User: An aspartate sits in a loop just past an exposed strand of my target, a prolyl oligopeptidase family serine peptidase from Flavobacterium. How does my 73-residue minibinder meet that site?

Target: LALQCKQDENWDIESIYQLIQKVQKENKIDSERIYVTGLSSGGWASWNLAFAHPDLFAANVPVAGFVDLIQLEHACEIANIPTRIFHGLLDDVVNVDYAITIYKELKKCNAKDVKLTIFDDANHDSWTRVYDNQAIYDWMFQQKKTNTNK

Starting binder: MEEVVRDFRRLLGEAADRYLRVLRKLFSDEEIVRRWEAGRGVEIIPENESDVEIEIPDAVMLISKEKIVIVRR

The predicted pose of the binder on its target:
Amino acid sequence: LALQCKQDENWDIESIYQLIQKVQKENKIDSERIYVTGLSSGGWASWNLAFAHPDLFAANVPVAGFVDLIQLEHACEIANIPTRIFHGLLDDVVNVDYAITIYKELKKCNAKDVKLTIFDDANHDSWTRVYDNQAIYDWMFQQKKTNTNK
Amino acid sequence: MEEVVRDFRRLLGEAADRYLRVLRKLFSDEEIVRRWEAGRGVEIIPENESDVEIEIPDAVMLISKEKIVIVRR
């Protein structure tokens, strides 16, 4: 399932969740292997879907994303989701501080499987190299909620 | 901390200050010094032990709970 939001529009998190539920009802979906990822505003949506439905996803991969200040208070609610955070050091659209801040909040919650990768030479387009690298897909598809409820 | 700055400038050149600024957003100066000292002589940190990576064109900075190591490529 791949979704795209127009550049000027915000994601409707509840509508995305309802679509996920419909796909699950209409298909034989392994409920323990649902993953979420996104870039830029999709990275924001990736975080927000995890916050809204912390038991739904086996892994979260936000790229060049950000988290609303209110959601930072709830970091512990998603700390058990295996998470890989990617960001460019030179990103002047979404500052790398957003990724650093949520990473730190998750570690304060004793998150066992959260890793932050910063690309020293990347601007806002950090996602091309992330999604061109097979390693993130290999890691993500290994995650399963039943044995990763860490 | 003077030794960490000196070591980073030797290894990373003019970019050293940029990387130290990122580290200081993540860790206190005392944590940086402690982890850098603990990583002396260490060639690599296993992937499952590093929590933060900073990708550099000619190297990678691997950061675990106990160590900071720079691995050249």

Model: That aspartate, D120, meets R18 and Y19 on the binder's second helix. The binder's first strand pairs with the target's backbone from L116 to D120, while binder K25 and L26 rest on a target helix. All structures and outcomes here come from computed predictions, not measurements.

User: R18I: keep or toss, binding-wise?

Model: Either. Predicted binding is about the same, so the parent sequence stays. Isoleucine loses the salt bridge to target D120 and only grazes target L89. Binder I56 settles against D120, which may compensate.

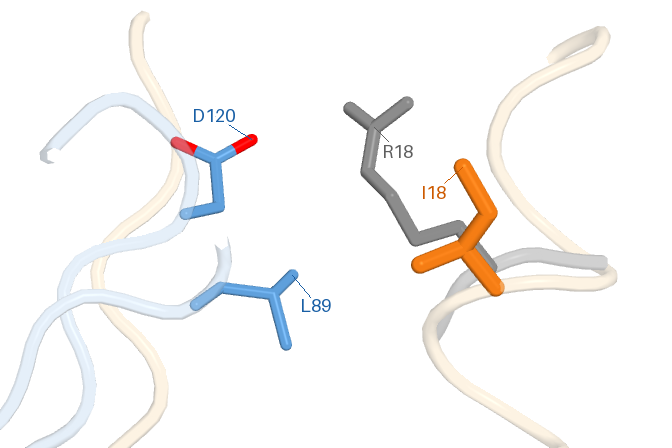
R18I beside target L89 and D120, with the old side chain gray, the new one orange and target residues blue. Dashes in these pictures mark polar contacts in a single prediction; the text goes by what most predictions agree on, which may be fewer bonds.

User: If the binder carried D51S, would its binding get stronger?

Model: No, it is predicted to weaken instead. On the binder's strand, D51 makes a salt bridge with target K107 and a backbone hydrogen bond with target L116. The serine variant has no reliable pose, so which contacts survive is unclear.

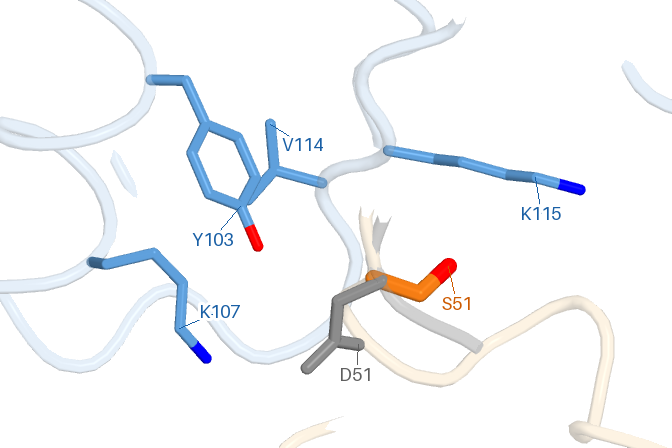
D51S with target Y103, K107, V114 and K115.

User: Could you say whether E53R is a favourable edit?

Model: Yes, it is predicted to be favourable, and it joins the parent sequence. This strand position keeps its backbone bonds to target L116 and I118, but trades packing and a salt bridge with target K115 for packing against T117. Arginine's long chain may suit that surface better. Binder S50 now bonds to K115 through the backbone.

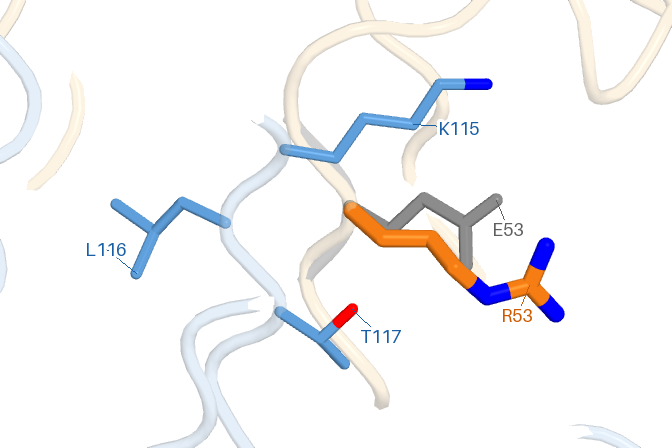
E53R with target K115, L116 and T117.

User: I56G: keep or toss?

Model: Keep; predicted binding improves greatly, and G56 is carried forward. Either residue in this loop only brushes target D120, but binder V52 gains contact with target L116, and binder E55 with target T117. A small, flexible glycine may let the preceding strand seat better.

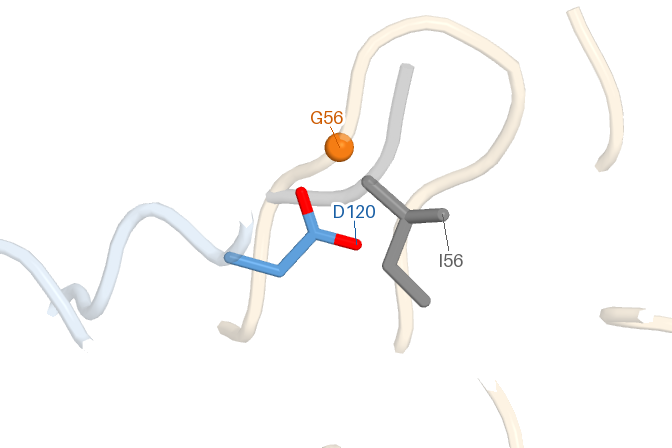
I56G near target D120.

User: Would I54L make binding stronger?

Model: No, modelled binding stays about the same, so I54 remains. Isoleucine on this strand skims target I118 and D120, whereas leucine rests against I118, to no evident benefit.

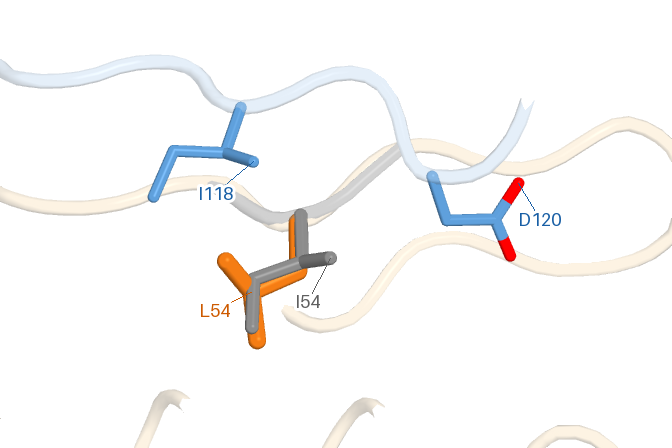
I54L with target I118 and D120.

User: Is G56P favourable for binding?

Model: No, it is predicted to be strongly unfavourable. Glycine hardly touches target D120, and the proline variant cannot be placed with confidence. Proline's ring restricts the backbone, which fits the idea that this loop needs freedom to turn.

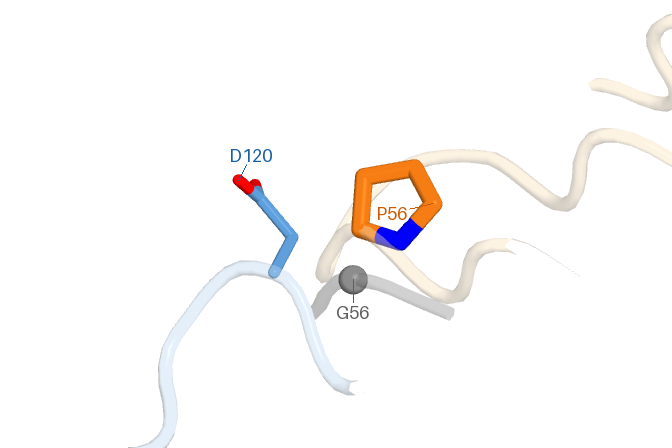
G56P near target D120.

User: R18H: keep or toss?

Model: Toss; computed binding worsens. Histidine still lies against target L89 but loses the salt bridge to target D120. Isoleucine loses it harmlessly in an earlier parent sequence, so the bridge alone may not explain this.

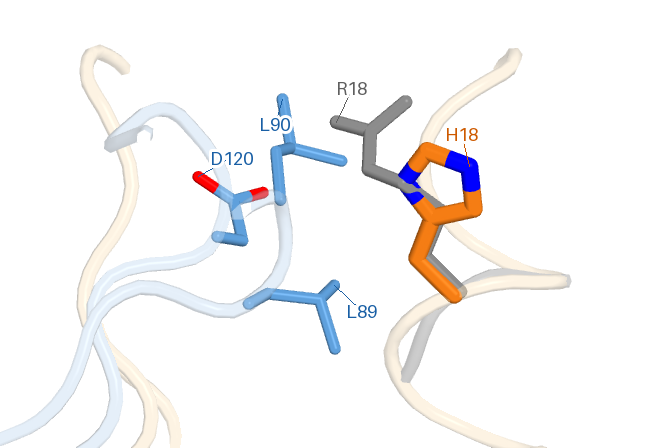
R18H with target L89, L90 and D120.

User: If the binder carried D51L, would it bind more strongly?

Model: No, predicted binding stays about level, and D51 remains. Leucine keeps the backbone bond to target L116 without the salt bridge to target K107. The charge therefore seems dispensable, and leucine may support the strand pairing better than serine.

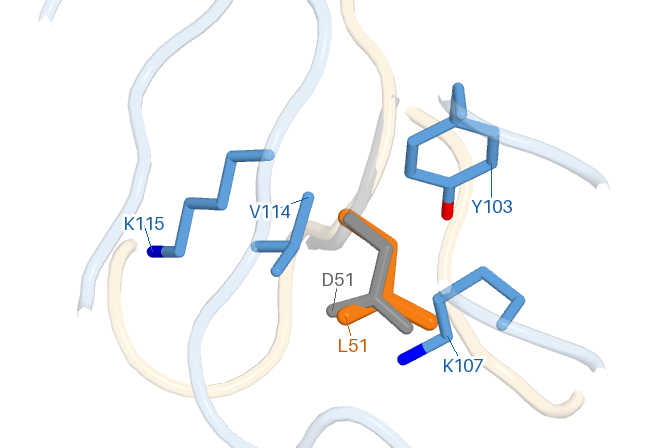
D51L with target Y103, K107, V114 and K115.

User: Is E55Y a favourable edit?

Model: No, the prediction is unfavourable. Tyrosine preserves this strand position's packing against target T117 and F119 and its backbone bonds to I118 and D120. Binder I54 gains contact with I118 while binder R53 loses T117, so the bulky ring may disturb its neighbour.

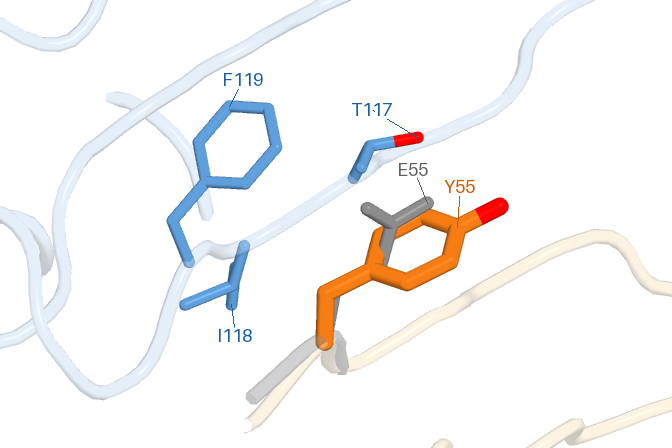
E55Y with target T117, I118 and F119.

User: V52W: keep or toss, binding-wise?

Model: Toss; predicted binding worsens sharply. Both side chains reach from the strand to target Y103 and L116, but with tryptophan, binder S50 loses its backbone bond to target K115. The space is probably too tight for so large a ring.

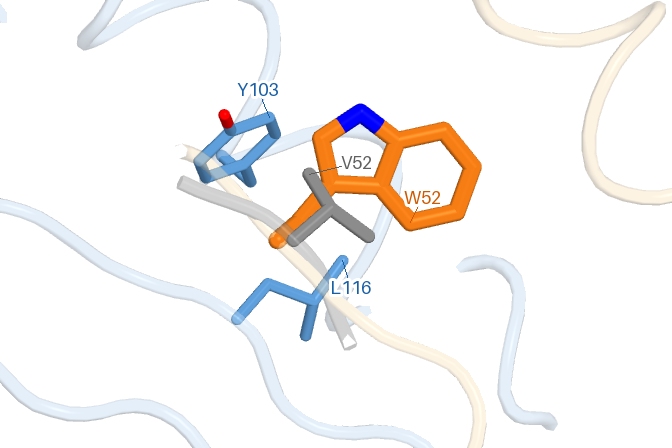
V52W with target Y103 and L116.

User: Would binding get stronger with Y19Q?

Model: No, it is expected to stay about the same, leaving the parent sequence unchanged. Like tyrosine, glutamine lies against target D120 and hydrogen-bonds to it. Binder V22 gains contact with target I118, and binder L26 replaces V52 against target L116, with no net gain.

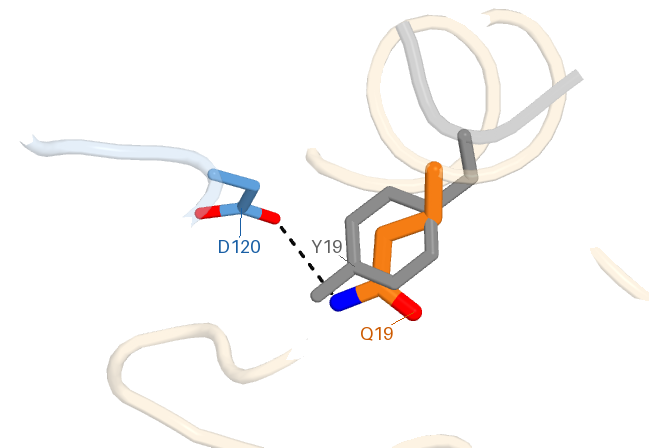
Y19Q beside target D120.

User: Could you say whether Y19F is favourable?

Model: It is neutral in the prediction and is not adopted. Phenylalanine still leans on target D120 but lacks the hydroxyl, suggesting that tyrosine's hydrogen bond adds little.

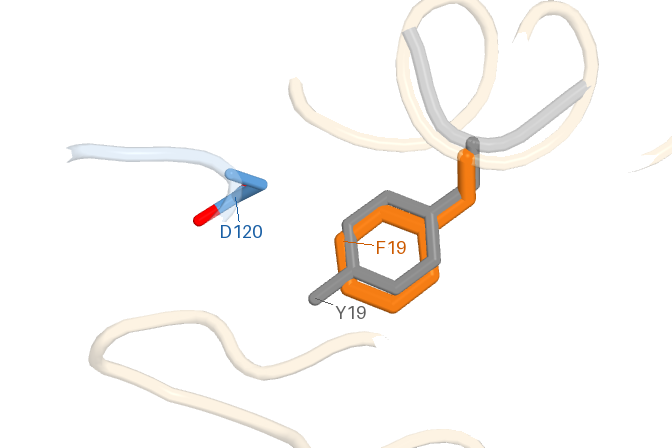
Y19F beside target D120.

User: L26R: keep or toss?

Model: Toss; modelled binding is far worse. In the parent sequence, this helix leucine nestles among target I100, Y103 and K104, and with arginine no dependable pose emerges. A positive charge probably fits poorly in a greasy patch bordered by lysine.

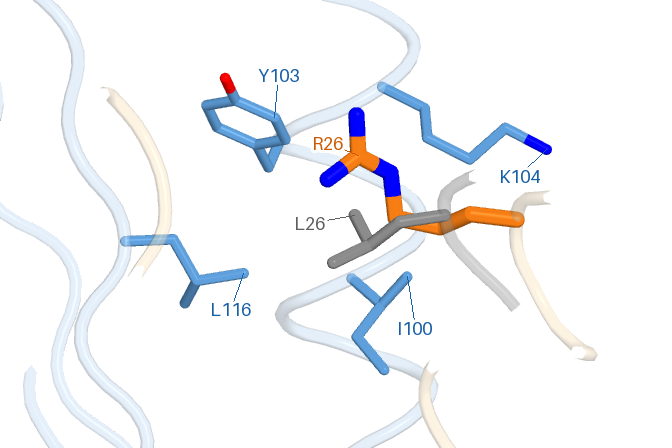
L26R with target I100, Y103, K104 and L116.

User: If the binder carried S50R, would binding strengthen?

Model: No, it is predicted to weaken. This loop position keeps its backbone bond to target K115, so the contacts do not explain the decline.

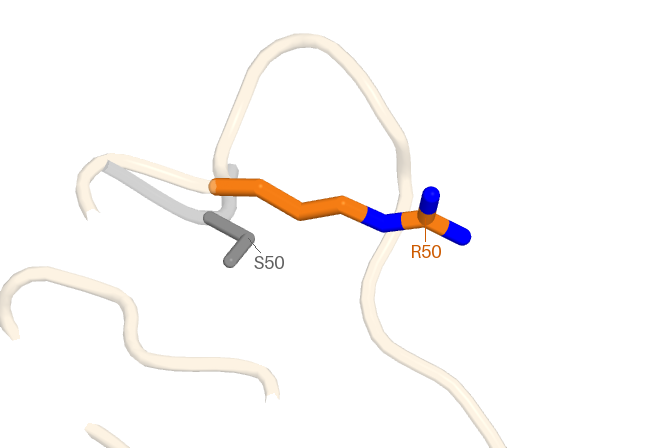
S50R, with no target residue near enough to draw.

User: Is N48P favourable for binding the target?

Model: No, it is computed to be very unfavourable. The loop asparagine only grazes target K115, and proline makes no lasting target contact. However, binder E47 loses its backbone bond to K115, suggesting that proline distorts the loop.

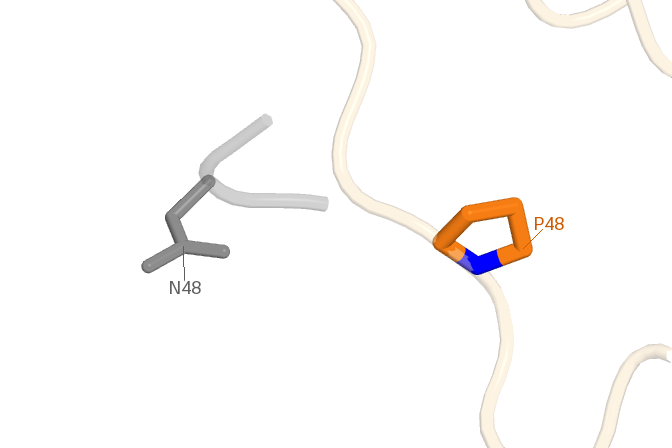
N48P, with the old binder laid onto the new pose.

User: S50V: keep or toss?

Model: Keep; predicted binding improves, and V50 enters the parent sequence. Its backbone bond to target K115 persists, and binder N48 gains one too. Valine favours an extended backbone and may organise the approach to the strand better than serine or arginine.

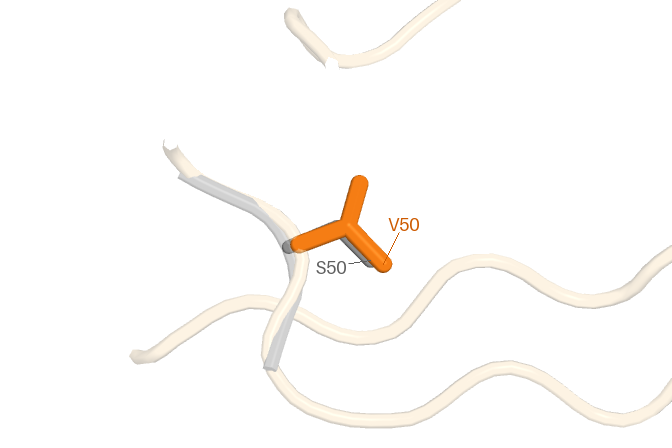
S50V, with no target residue near enough to draw.

User: Would Y19N strengthen binding?

Model: Yes, binding is predicted to get stronger, and N19 is carried forward. Asparagine gives up packing against target D120 but still hydrogen-bonds to it. Binder R18 swaps its D120 salt bridge for a bond to that residue's backbone, binder V22 reaches target I118, and binder N48 loses its bond to target K115. Being shorter than glutamine or either ring, asparagine may let the helix settle better.

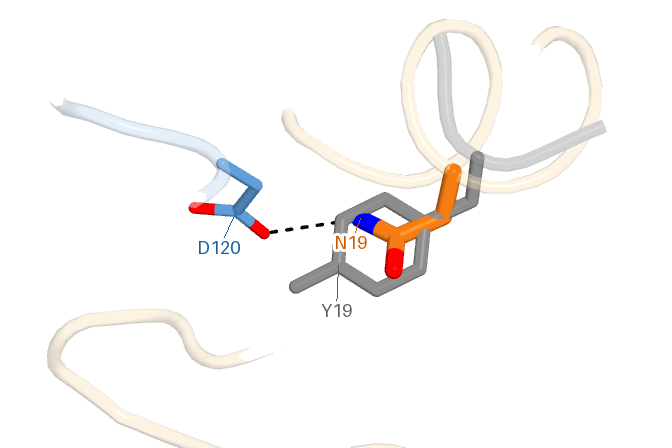
Y19N beside target D120.

User: Is S28D a favourable edit?

Model: It is predicted to be neither favourable nor harmful, so S28 stays. Neither residue at this loop position makes sustained contact with the target.

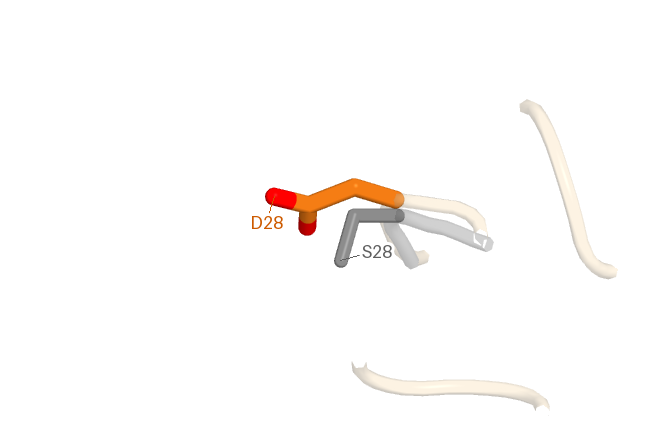
S28D, with no target residue near enough to draw.

User: Which variant is best overall, and what does this target want from a binder?

Model: The best carries Y19N/S50V/E53R/I56G. It is predicted to bind far better than the start, with a confidently modelled interface.

Best variant: MEEVVRDFRRLLGEAADRNLRVLRKLFSDEEIVRRWEAGRGVEIIPENEVDVRIEGPDAVMLISKEKIVIVRR

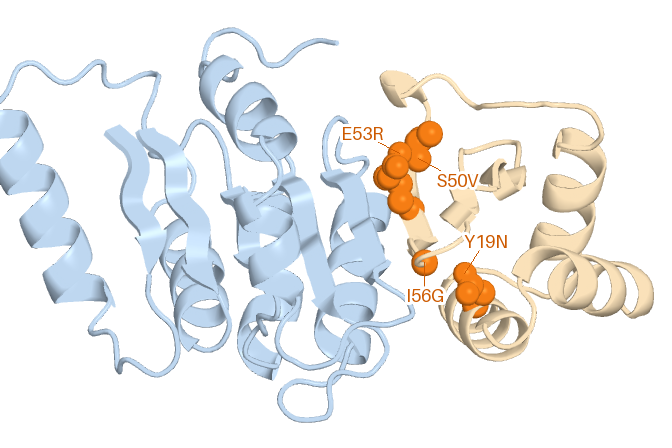
The whole final complex, with the target pale blue, the binder pale orange and side chains that differ from the start as orange spheres.

The predictions favour a binder strand whose positions 51, 53 and 55 pair with the backbone of target L116, I118 and D120. They prefer aspartate or leucine to serine at 51, arginine to glutamate at 53, and glutamate to tyrosine at 55. Around the strand, they favour valine at 50 and glycine at 56.

Modest hydrophobic side chains at binder 26 and 52 cover the patch around target Y103. On the binder's helix, a short hydrogen-bonding residue at 19 suits target D120, and arginine fares better than histidine at 18. Binder V22 and K25 also contact the target, though no variant tests them.

The largest predicted losses mark what to avoid in the binder: arginine at 26, tryptophan at 52, and proline at 48 or 56.